A binder at this site must cope with acidic, basic and greasy side chains lying close together, and any charge it buries needs a partner to make up for lost water. The surface belongs to a DUF2513 domain-containing protein from Bacillaceae, and the binder is a nanobody. All structures and binding effects here are computed estimates, untested by experiment.

Target sequence: MKLNHDCVRALLLVVEDDTSGGYLFLRHLKAAPSLSAYSDDEILYTASKLREAGFVHAKPVRGSNKIMDMVISEITWEGHEFLDNIRDHKVWKATKEATSKVASTSITIVADVAKSYISKKLGLS

Starting nanobody: QVQLQESGGGLVQAGGSLTLSCAVSGLTDSTIALGWFRQAPGKEREFVAAIRLKRGRTYYTDSVKGRFTISRDNAKNTVFLQMNSLKPEDTAVYYCAAKVYIFAASGGLRAVIWYWGQGTQVTVSS

Predicted structure:
């Protein structure tokens, strides 16, 4: 499955906005309007890639040999640094355009591009 | 503009404790987090601890987890760093810091930057 970067951003925003104080399961993520267009498999894949990148603390729930749920407890410090950079819509659009030109679609590459764009706009442009 | 003033640094023996304080003024809705960085001689400034203002979540670099505690007194706009079980490698200048969104007057430009205070020296002797 190909990583959908818009799903990455939307998922982080949903986790950040959650006021329940508890863990977020797939059923909670699906209920968010901003995630309603993504399939269960796409949401789970996105959450697993965020976990692998170190941007969220989460635990997979496995059945047989398949991830059935992801239990998200929090956004990490690194996840917040990424989200803070990409929250601005203009930064996000520019980041997606720049990353479309590289072979890798990894979250860490997207994060590096967003950080570089902000640095350039502040001091070098 | 955010202003930050650290206090509480000093000389302490290894295994000892110290509390740093930071008086913060000029907070706005654009202030995202408050925290502490440190810089040892000949090294780059490194992240130590932070508290995000929206929900009060705290974060620590691995080397200080379980020994350092960041806290905030909302009524006085003061941030604290309680440092326990201090080690010689904790010796550094400690900077209070604020993470802030910057908005352009034309509206659309976003920047995310850290402001730092002047720093306070912490020296841990063996």
């Amino acid at each position: 499955m190909k990583l959908n970067h818009d799903c990455v951003r939307a998922l982080l925003l949903v986790v950040e906005d959650d006021t329940s104080g508890g863990y977020l399961f797939l059923r909670h993520l699906k209920a968010a309007p901003s995630l309603s267009a993504y399939s269960d498999d796409e949401i789970l894949y996105t959450a697993s890639k965020l976990r692998e990148a170190g941007f969220v603390h989460a635990k997979p729930v496995r059945g047989s040999n398949k991830i059935m749920d992801m239990v998200i407890s929090e956004i990490t410090w690194e996840g917040h640094e990424f989200l803070d950079n990409i929250r601005d819509h203009k930064v996000w659009k520019a980041t997606k355009e720049a990353t479309s030109k590289v072979a890798s679609t990894s979250i860490t590459i997207v994060a590096d591009v967003a950080k570089s764009y902000i640095s350039k706009k502040l001091g070098l442009s | 503009q955010v202003q930050l003033q650290e206090s509480g640094g000093g000389l302490v023996q290894a295994g000892g404790s110290l509390t740093l304080s930071c008086a913060v003024s000029g907070l706005t809705d654009s202030t995202i987090a408050l925290g502490w960085f440190r810089q040892a001689p000949g090294k780059e400034r490194e992240f130590v601890a932070a508290i995000r203002l929206k929900r009060g979540r705290t974060y620590y670099t691995d080397s200080v987890k379980g020994r350092f505690t960041i806290s905030r007194d909302n009524a006085k706009n003061t941030v604290f760093l309680q440092m326990n079980s201090l080690k010689p490698e904790d010796t550094a200048v400690y900077y209070c810091a604020a993470k802030v969104y910057i908005f352009a007057a034309s509206g659309g430009l976003r920047a995310v930057i850290w402001y730092w205070g002047q720093g306070t020296q912490v020296t841990v002797s063996s």

Numbering runs sequentially along each chain, without an antibody scheme. At the start, the nanobody's CDR2 loop faces the target's acidic Glu16–Asp18 stretch and helical His80. Its CDR3 loop reaches target Asp84 and Leu122, and its framework Phe47 rests on target Trp77. Each round alters the incumbent, the best design so far. Substitutions are always in the nanobody.

Round 1. What do R52Q and R57N do in CDR2?

Prediction: Computed binding goes down. Arg52 forms salt bridges with target Glu16 and Asp84 and hydrogen-bonds to His80, although it lies near the target's like-charged Arg87. Arg57 only grazes target Glu74. The variant cannot be placed reliably, so its contacts are unknown, but neutral glutamine could not replace those salt bridges.

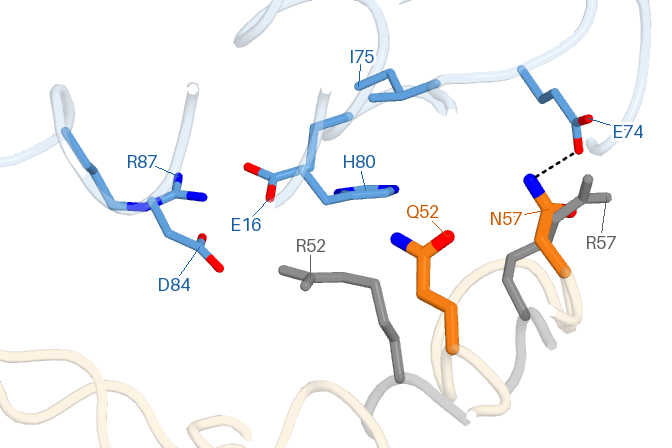
R52Q and R57N near target Glu16, Glu74, His80 and Asp84, with old side chains gray, new ones orange and target residues blue. Each close-up shows one of several predicted models, with close polar atoms joined by dashes; the description keeps to bonds found in a majority of the models.

Round 2. How does the nanobody respond to I32L, Y59S and I113V?

Prediction: The trio is predicted to impair binding, and no dependable pose emerges. Tyr59 in CDR2 lies against target Thr76, Trp77 and His80, hydrogen-bonding to His80 and the Ile75 backbone. Serine keeps a hydroxyl but lacks the ring and its reach. That seems a bigger loss than reshaping Ile32 (CDR1) by target Asp84 or Ile113 (CDR3) by target Leu122.

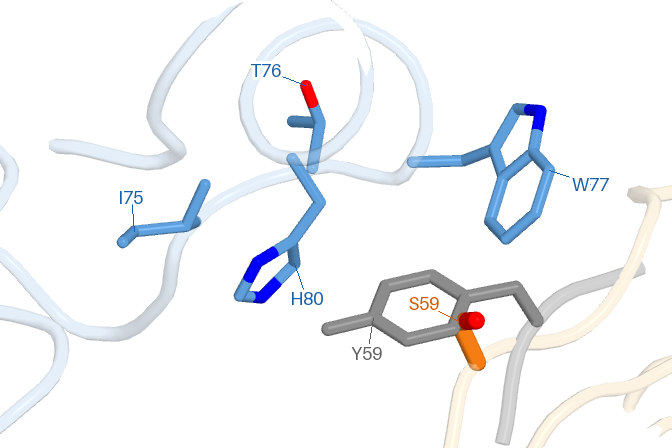
Y59S with target Ile75, Thr76, Trp77 and His80.

Round 3. What follows from K99G, Y101I and I113V in CDR3?

Prediction: The variant is less likely to bind, by the model, which finds no convincing arrangement for it. In the incumbent, Lys99 pairs with target Asp84, while Tyr101 hydrogen-bonds to that residue's backbone and to target Arg87. Glycine and isoleucine offer no polar side chains, which may explain the result. Ile113 has little contact to lose.

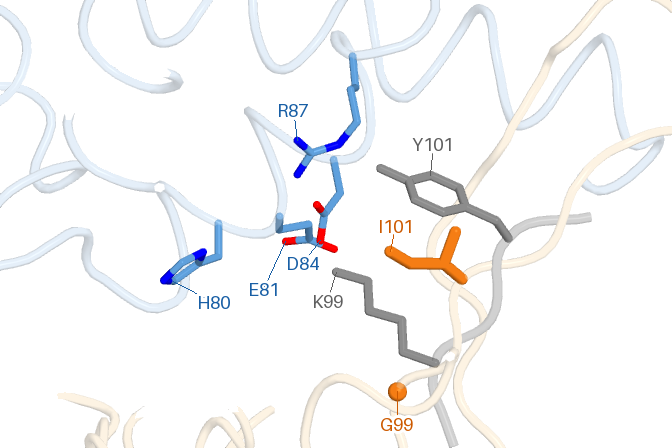
K99G and Y101I with target His80, Glu81, Asp84 and Arg87.

Round 4. What happens with V112K alone?

Prediction: It is predicted to destabilize the complex. Val112 in CDR3 lightly brushes target Asp84, Asn85 and Ile118. A nearby carboxylate might seem to invite lysine, yet the variant's position becomes uncertain. Perhaps a long, charged side chain fits poorly in this partly nonpolar spot.

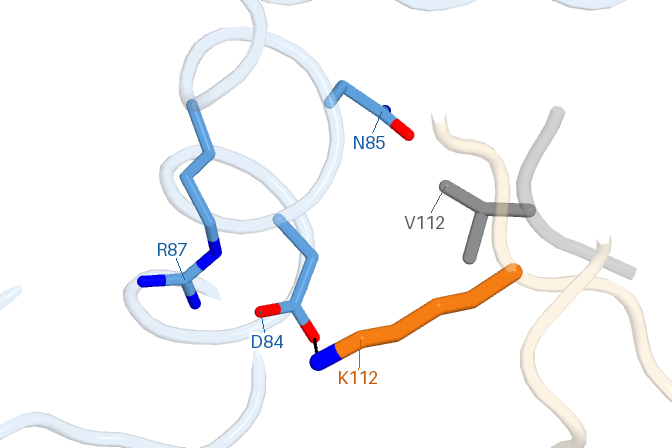
V112K with target Asp84, Asn85 and Arg87.

Round 5. How do A50R and Y59F fare in CDR2?

Prediction: Computed binding falls, with no trustworthy pose to inspect. Little Ala50 sits against target Trp77, where arginine may lack room. Phenylalanine keeps the ring of Tyr59 but loses the hydroxyl available to target His80 and the Ile75 backbone. Either substitution could be responsible.

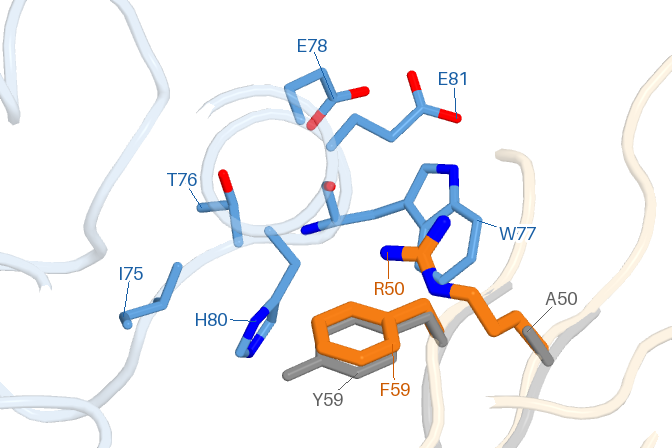
Y59F and A50R, overlaid on the earlier design's pose, with target Ile75, Trp77, His80 and Glu81.

Round 6. What is the effect of F103Y and L109G in CDR3?

Prediction: The pair is predicted to improve binding greatly and becomes the incumbent. Position 103 makes no lasting contact with either ring, and position 109 merely trades a light touch on target Lys121 for light touches on Asp88 and Lys90.

The gains appear nearby. Nanobody Ile102 now meets target Leu122, and the backbones of nanobody Gly107 and Arg110 hydrogen-bond to target Lys90 and Asp88, respectively. Glycine may let the loop settle differently, although a contribution from Tyr103 cannot be excluded.

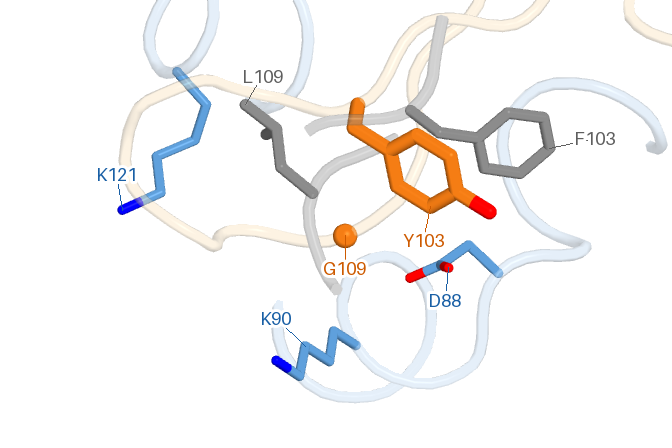
L109G and F103Y with target Asp88, Lys90 and Lys121.

Round 7. What do I32T and G108R bring?

Prediction: Computed binding drops sharply, and the model cannot settle on a pose. Gly108 in CDR3 skims target Asp88, Lys90, Val91, Tyr117 and Lys121. Arginine would add bulk and positive charge near those lysines, plausibly a poor match. Threonine also shrinks the CDR1 side chain lying against target Asp84.

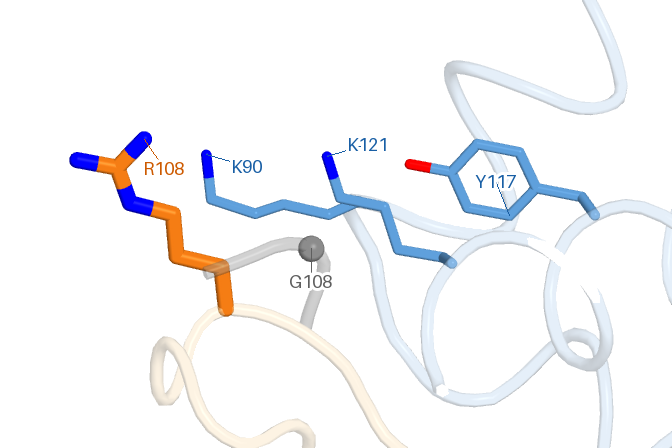
G108R with target Lys90, Tyr117 and Lys121.

Round 8. How does the complex respond to R52S and S106R?

Prediction: The pair is predicted to destabilize it severely, leaving no credible placement. Serine cannot reproduce the salt bridges from Arg52 to target Glu16 and Asp84. Meanwhile, arginine replaces a CDR3 serine that grazes target Lys121. Lost attraction and new repulsion could both contribute.

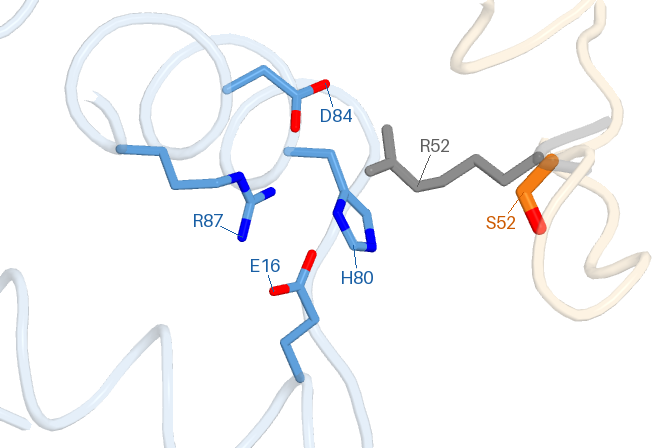
R52S, overlaid on the earlier design's pose, with target Glu16, His80, Asp84 and Arg87.

Round 9. What does A111P do in CDR3?

Prediction: Computed binding goes up, and Pro111 joins the incumbent. Both alanine and proline nestle against target Ile118 and Leu122, so the contact partners do not explain the gain. Proline's nonpolar ring may fit the patch more snugly or hold the loop in a suitable shape.

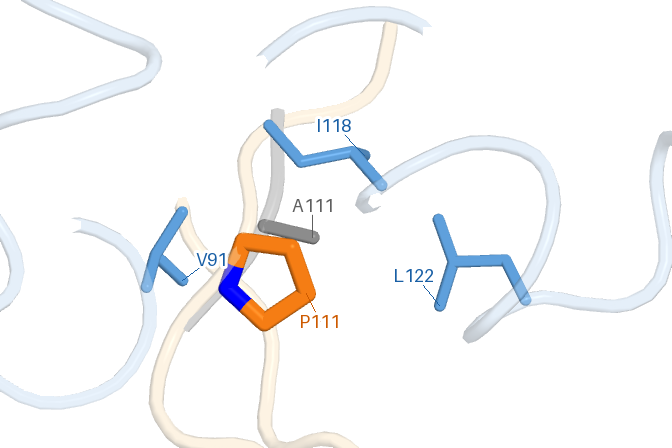
A111P with target Val91, Ile118 and Leu122.

Round 10. What comes of R52K, Y59N and A105R?

Prediction: This variant is far less likely to bind, by the model, and its pose is unresolved. Lysine keeps the charge of Arg52 but lacks the flat guanidinium group suited to spanning target Glu16, His80 and Asp84. Asparagine removes the Tyr59 ring from target Trp77 and His80, and Arg105 puts positive charge near target Lys121. Their separate costs are unknown.

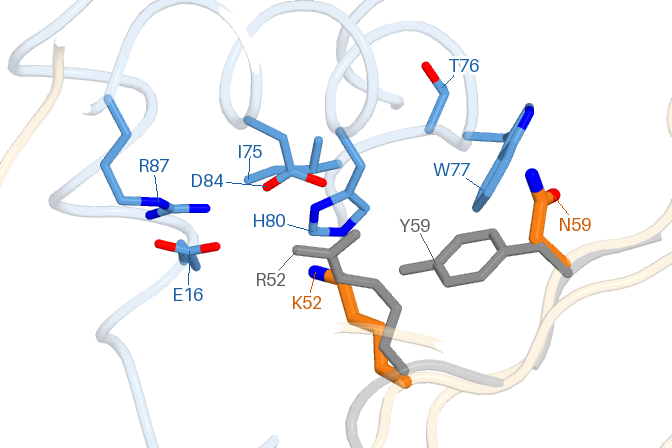
Y59N and R52K, overlaid on the earlier design's pose, with target Glu16, Trp77, His80 and Asp84.

Round 11. How do R55H and G109L affect the interface?

Prediction: They are predicted to impair binding substantially. Arg55 in CDR2 hydrogen-bonds to the backbone of target Glu16, Asp17 and Asp18 and rests on Thr19, whereas the shorter histidine keeps only the Glu16 bond. The restored Leu109 lies against target Lys90, Tyr117 and Lys121, but nanobody Arg110 stops packing against target Asp88. The added contacts apparently cannot offset the losses.

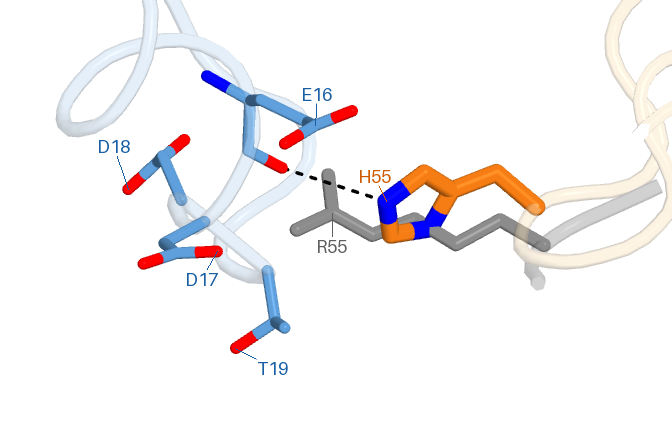
R55H with target Glu16, Asp17, Asp18 and Thr19.

Round 12. What results from I32L, R110Y and P111A?

Prediction: Computed binding goes down steeply, and the nanobody shifts on the target. Tyr110 gives up the backbone hydrogen bond to target Asp88, instead bonding to the Asp84 backbone and covering Asn85, Asp88, Val91 and Ile118. Ala111 keeps target Leu122 but loses Ile118, while Leu32 still meets target Asp84.

CDR2 picks up contacts, but nanobody Tyr101 lets go of target Arg87 and nanobody Ile102 leaves target Leu122. Reversing round 9 probably contributes, and the bulky tyrosine may displace the loop.

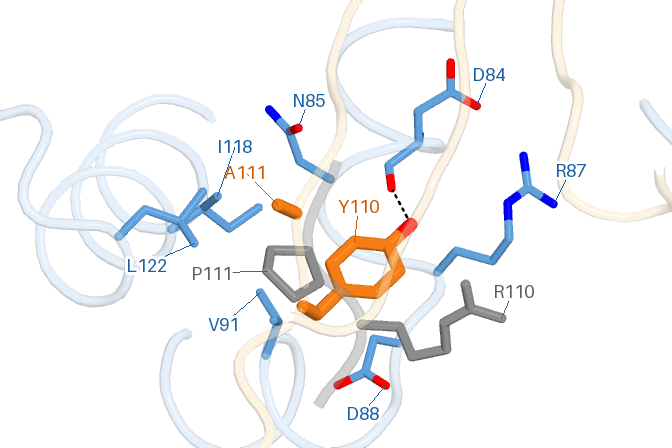
R110Y and P111A with target Asp84, Asp88, Val91, Ile118 and Leu122.

Round 13. What happens to CDR2 with R52Y, R55S and R57N?

Prediction: The complex is predicted to be strongly destabilized, with no reliable geometry. In the incumbent, Arg52 pairs with target Glu16 and Asp84, Arg55 binds the target's Glu16–Asp18 backbone, and Arg57 now forms a salt bridge with target Glu74. Neutral replacements presumably leave the loop poorly matched to this acidic surface.

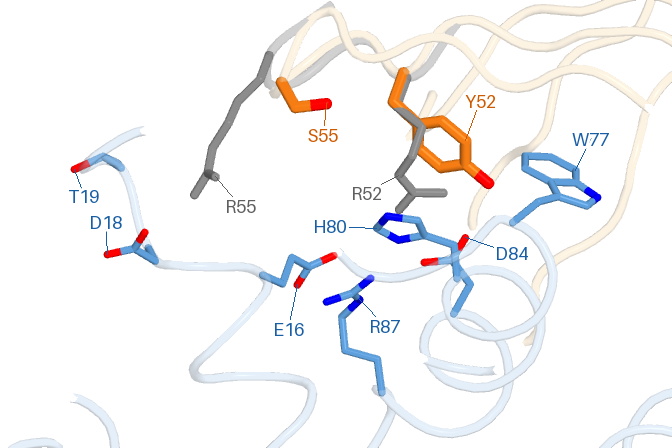
R52Y and R55S, overlaid on the earlier design's pose, with target Glu16, Asp18, His80 and Asp84.

Round 14. What does G109T do on its own?

Prediction: It is predicted to impair binding. Threonine presses against target Lys90, which glycine only brushes, and nanobody Arg110 again loses its packing against target Asp88. A side chain branched so close to the backbone may restrict the shape this version of the loop prefers.

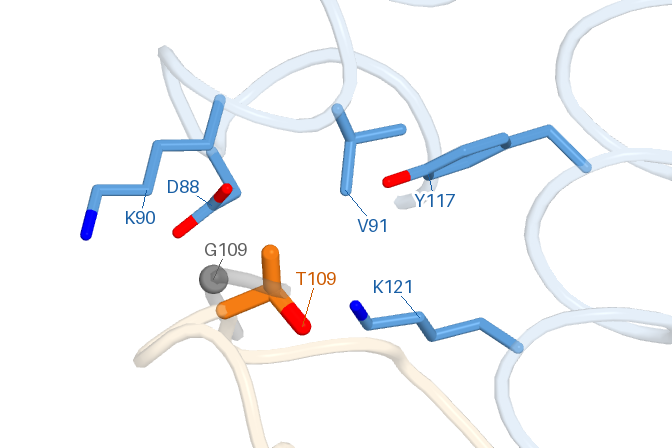
G109T with target Asp88, Lys90, Val91, Tyr117 and Lys121.

Round 15. How do G107L, V112P and W114R fare in CDR3?

Prediction: Together they are predicted to stabilize the complex, and all pass into the incumbent. Where Gly107 only grazed target Lys90, leucine lies against Val91, Tyr117 and Lys121. Pro112 extends valine's contact with target Asp84 to Asn85 and Ile118. Arg114 exchanges tryptophan's packing on target Trp77 for a salt bridge with Glu81.

Nanobody Ser106 also gains a hydrogen bond to the target's Lys121 backbone, while the packing of nanobody Ile102 on Leu122 and Arg110 on Asp88 disappears. Broader nonpolar contact and a new charge pair plausibly outweigh the losses, but no substitution earns the credit alone.

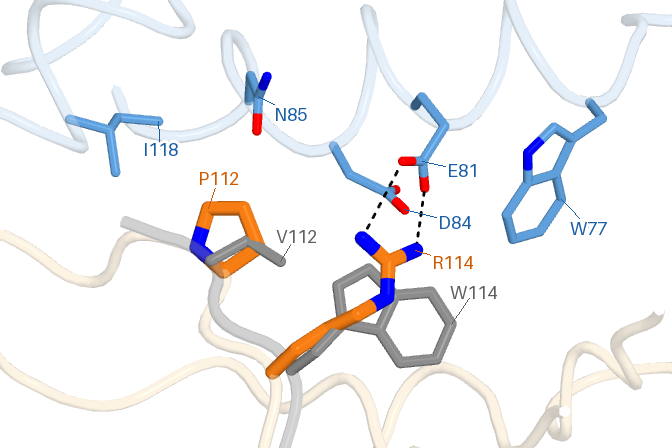
V112P and W114R with target Trp77, Glu81, Asp84, Asn85 and Ile118.

Round 16. What is the effect of R55Y and Y101I?

Prediction: Binding is less likely, by the model. Tyr55 rests on target Thr19 but lacks arginine's hydrogen bonds to the Glu16 and Asp18 backbone. Ile101 makes no persistent contact, forfeiting the bonds to target Arg87 and the Asp84 backbone. Nanobody Pro112 also leaves target Ile118. The new packing seems a poor exchange for these interactions.

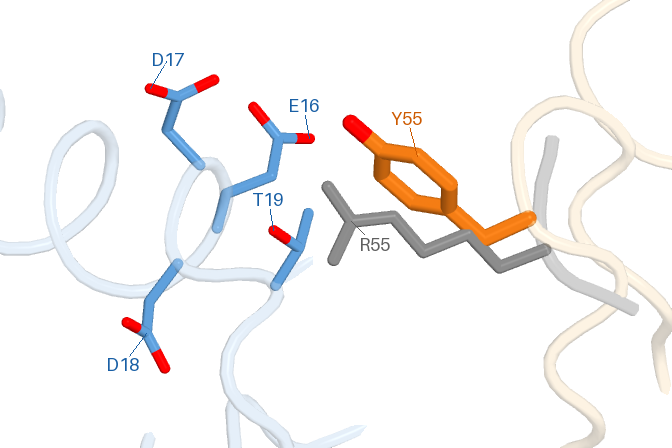
R55Y with target Glu16, Asp17, Asp18 and Thr19.

Round 17. What do I32L, G109F and R110S do together?

Prediction: Computed binding stays about the same, so the incumbent remains. Leu32 sits more firmly on target Asp84 than isoleucine does. Phe109 covers target Asp88 and Val91, but Ser110 loses the backbone hydrogen bond to Asp88.

CDR2 gains contacts with target Asp17, Glu74 and Ile75. Against that, nanobody Arg55 and Ser106 lose their bonds to target Glu16 and Lys121, and nanobody Leu107 leaves target Tyr117. The changes appear to cancel, and a large residue at 109 is evidently tolerable in this setting.

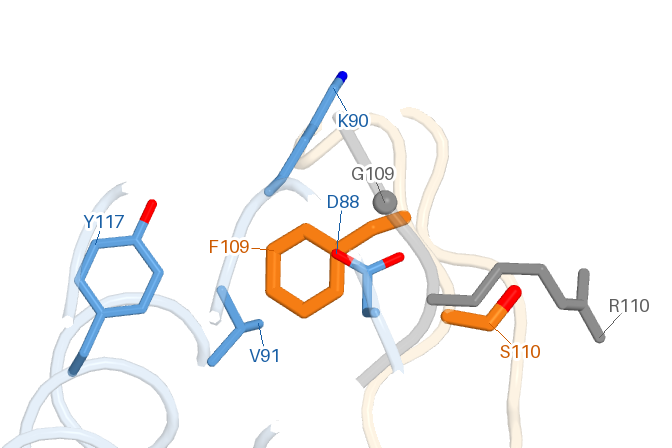
G109F and R110S with target Asp88, Lys90, Val91 and Tyr117.

The best design overall comes from round 15 and carries F103Y, G107L, L109G, A111P, V112P and W114R, all in CDR3. Its interface is modelled with confidence, and it is predicted to bind far better than the starting nanobody.

Final nanobody: QVQLQESGGGLVQAGGSLTLSCAVSGLTDSTIALGWFRQAPGKEREFVAAIRLKRGRTYYTDSVKGRFTISRDNAKNTVFLQMNSLKPEDTAVYYCAAKVYIYAASLGGRPPIRYWGQGTQVTVSS

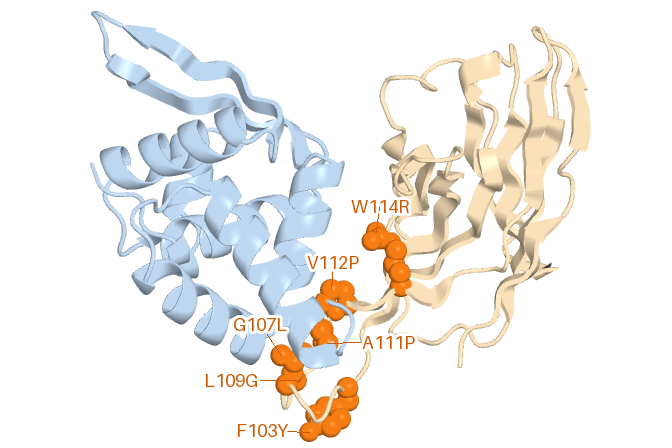
The final complex, with the target pale blue, the nanobody pale orange and side chains that differ from the start as orange spheres.

Along the target's acidic face, the predictions favor long, positive side chains and hydrogen-bond donors. Nanobody Arg52 serves target His80 and Asp84, Arg55 the Glu16 and Asp18 backbone, Arg57 Glu74, Lys99 Glu81 and Asp84, and Arg114 Glu81. Target Trp77 is covered by nanobody Phe47, Ala50 and Tyr59, and nanobody Tyr101 links target Asp84 and Arg87. Most of this evidence comes from combined substitutions, so individual contributions are inferred.

Around target Val91, Tyr117, Ile118 and Leu122, the predictions favor nonpolar residues on a well-shaped CDR3: leucine at 107, prolines at 111 and 112, and isoleucine at 113. Glycine suits 109, beside the backbone bond from 110 to target Asp88, though it is not the only residue tolerated. The predictions argue against replacing Arg52, Arg55, Tyr59 or Tyr101, against lysine at 112 or threonine at 109, and against adding arginine at 50 or near target Lys90 and Lys121.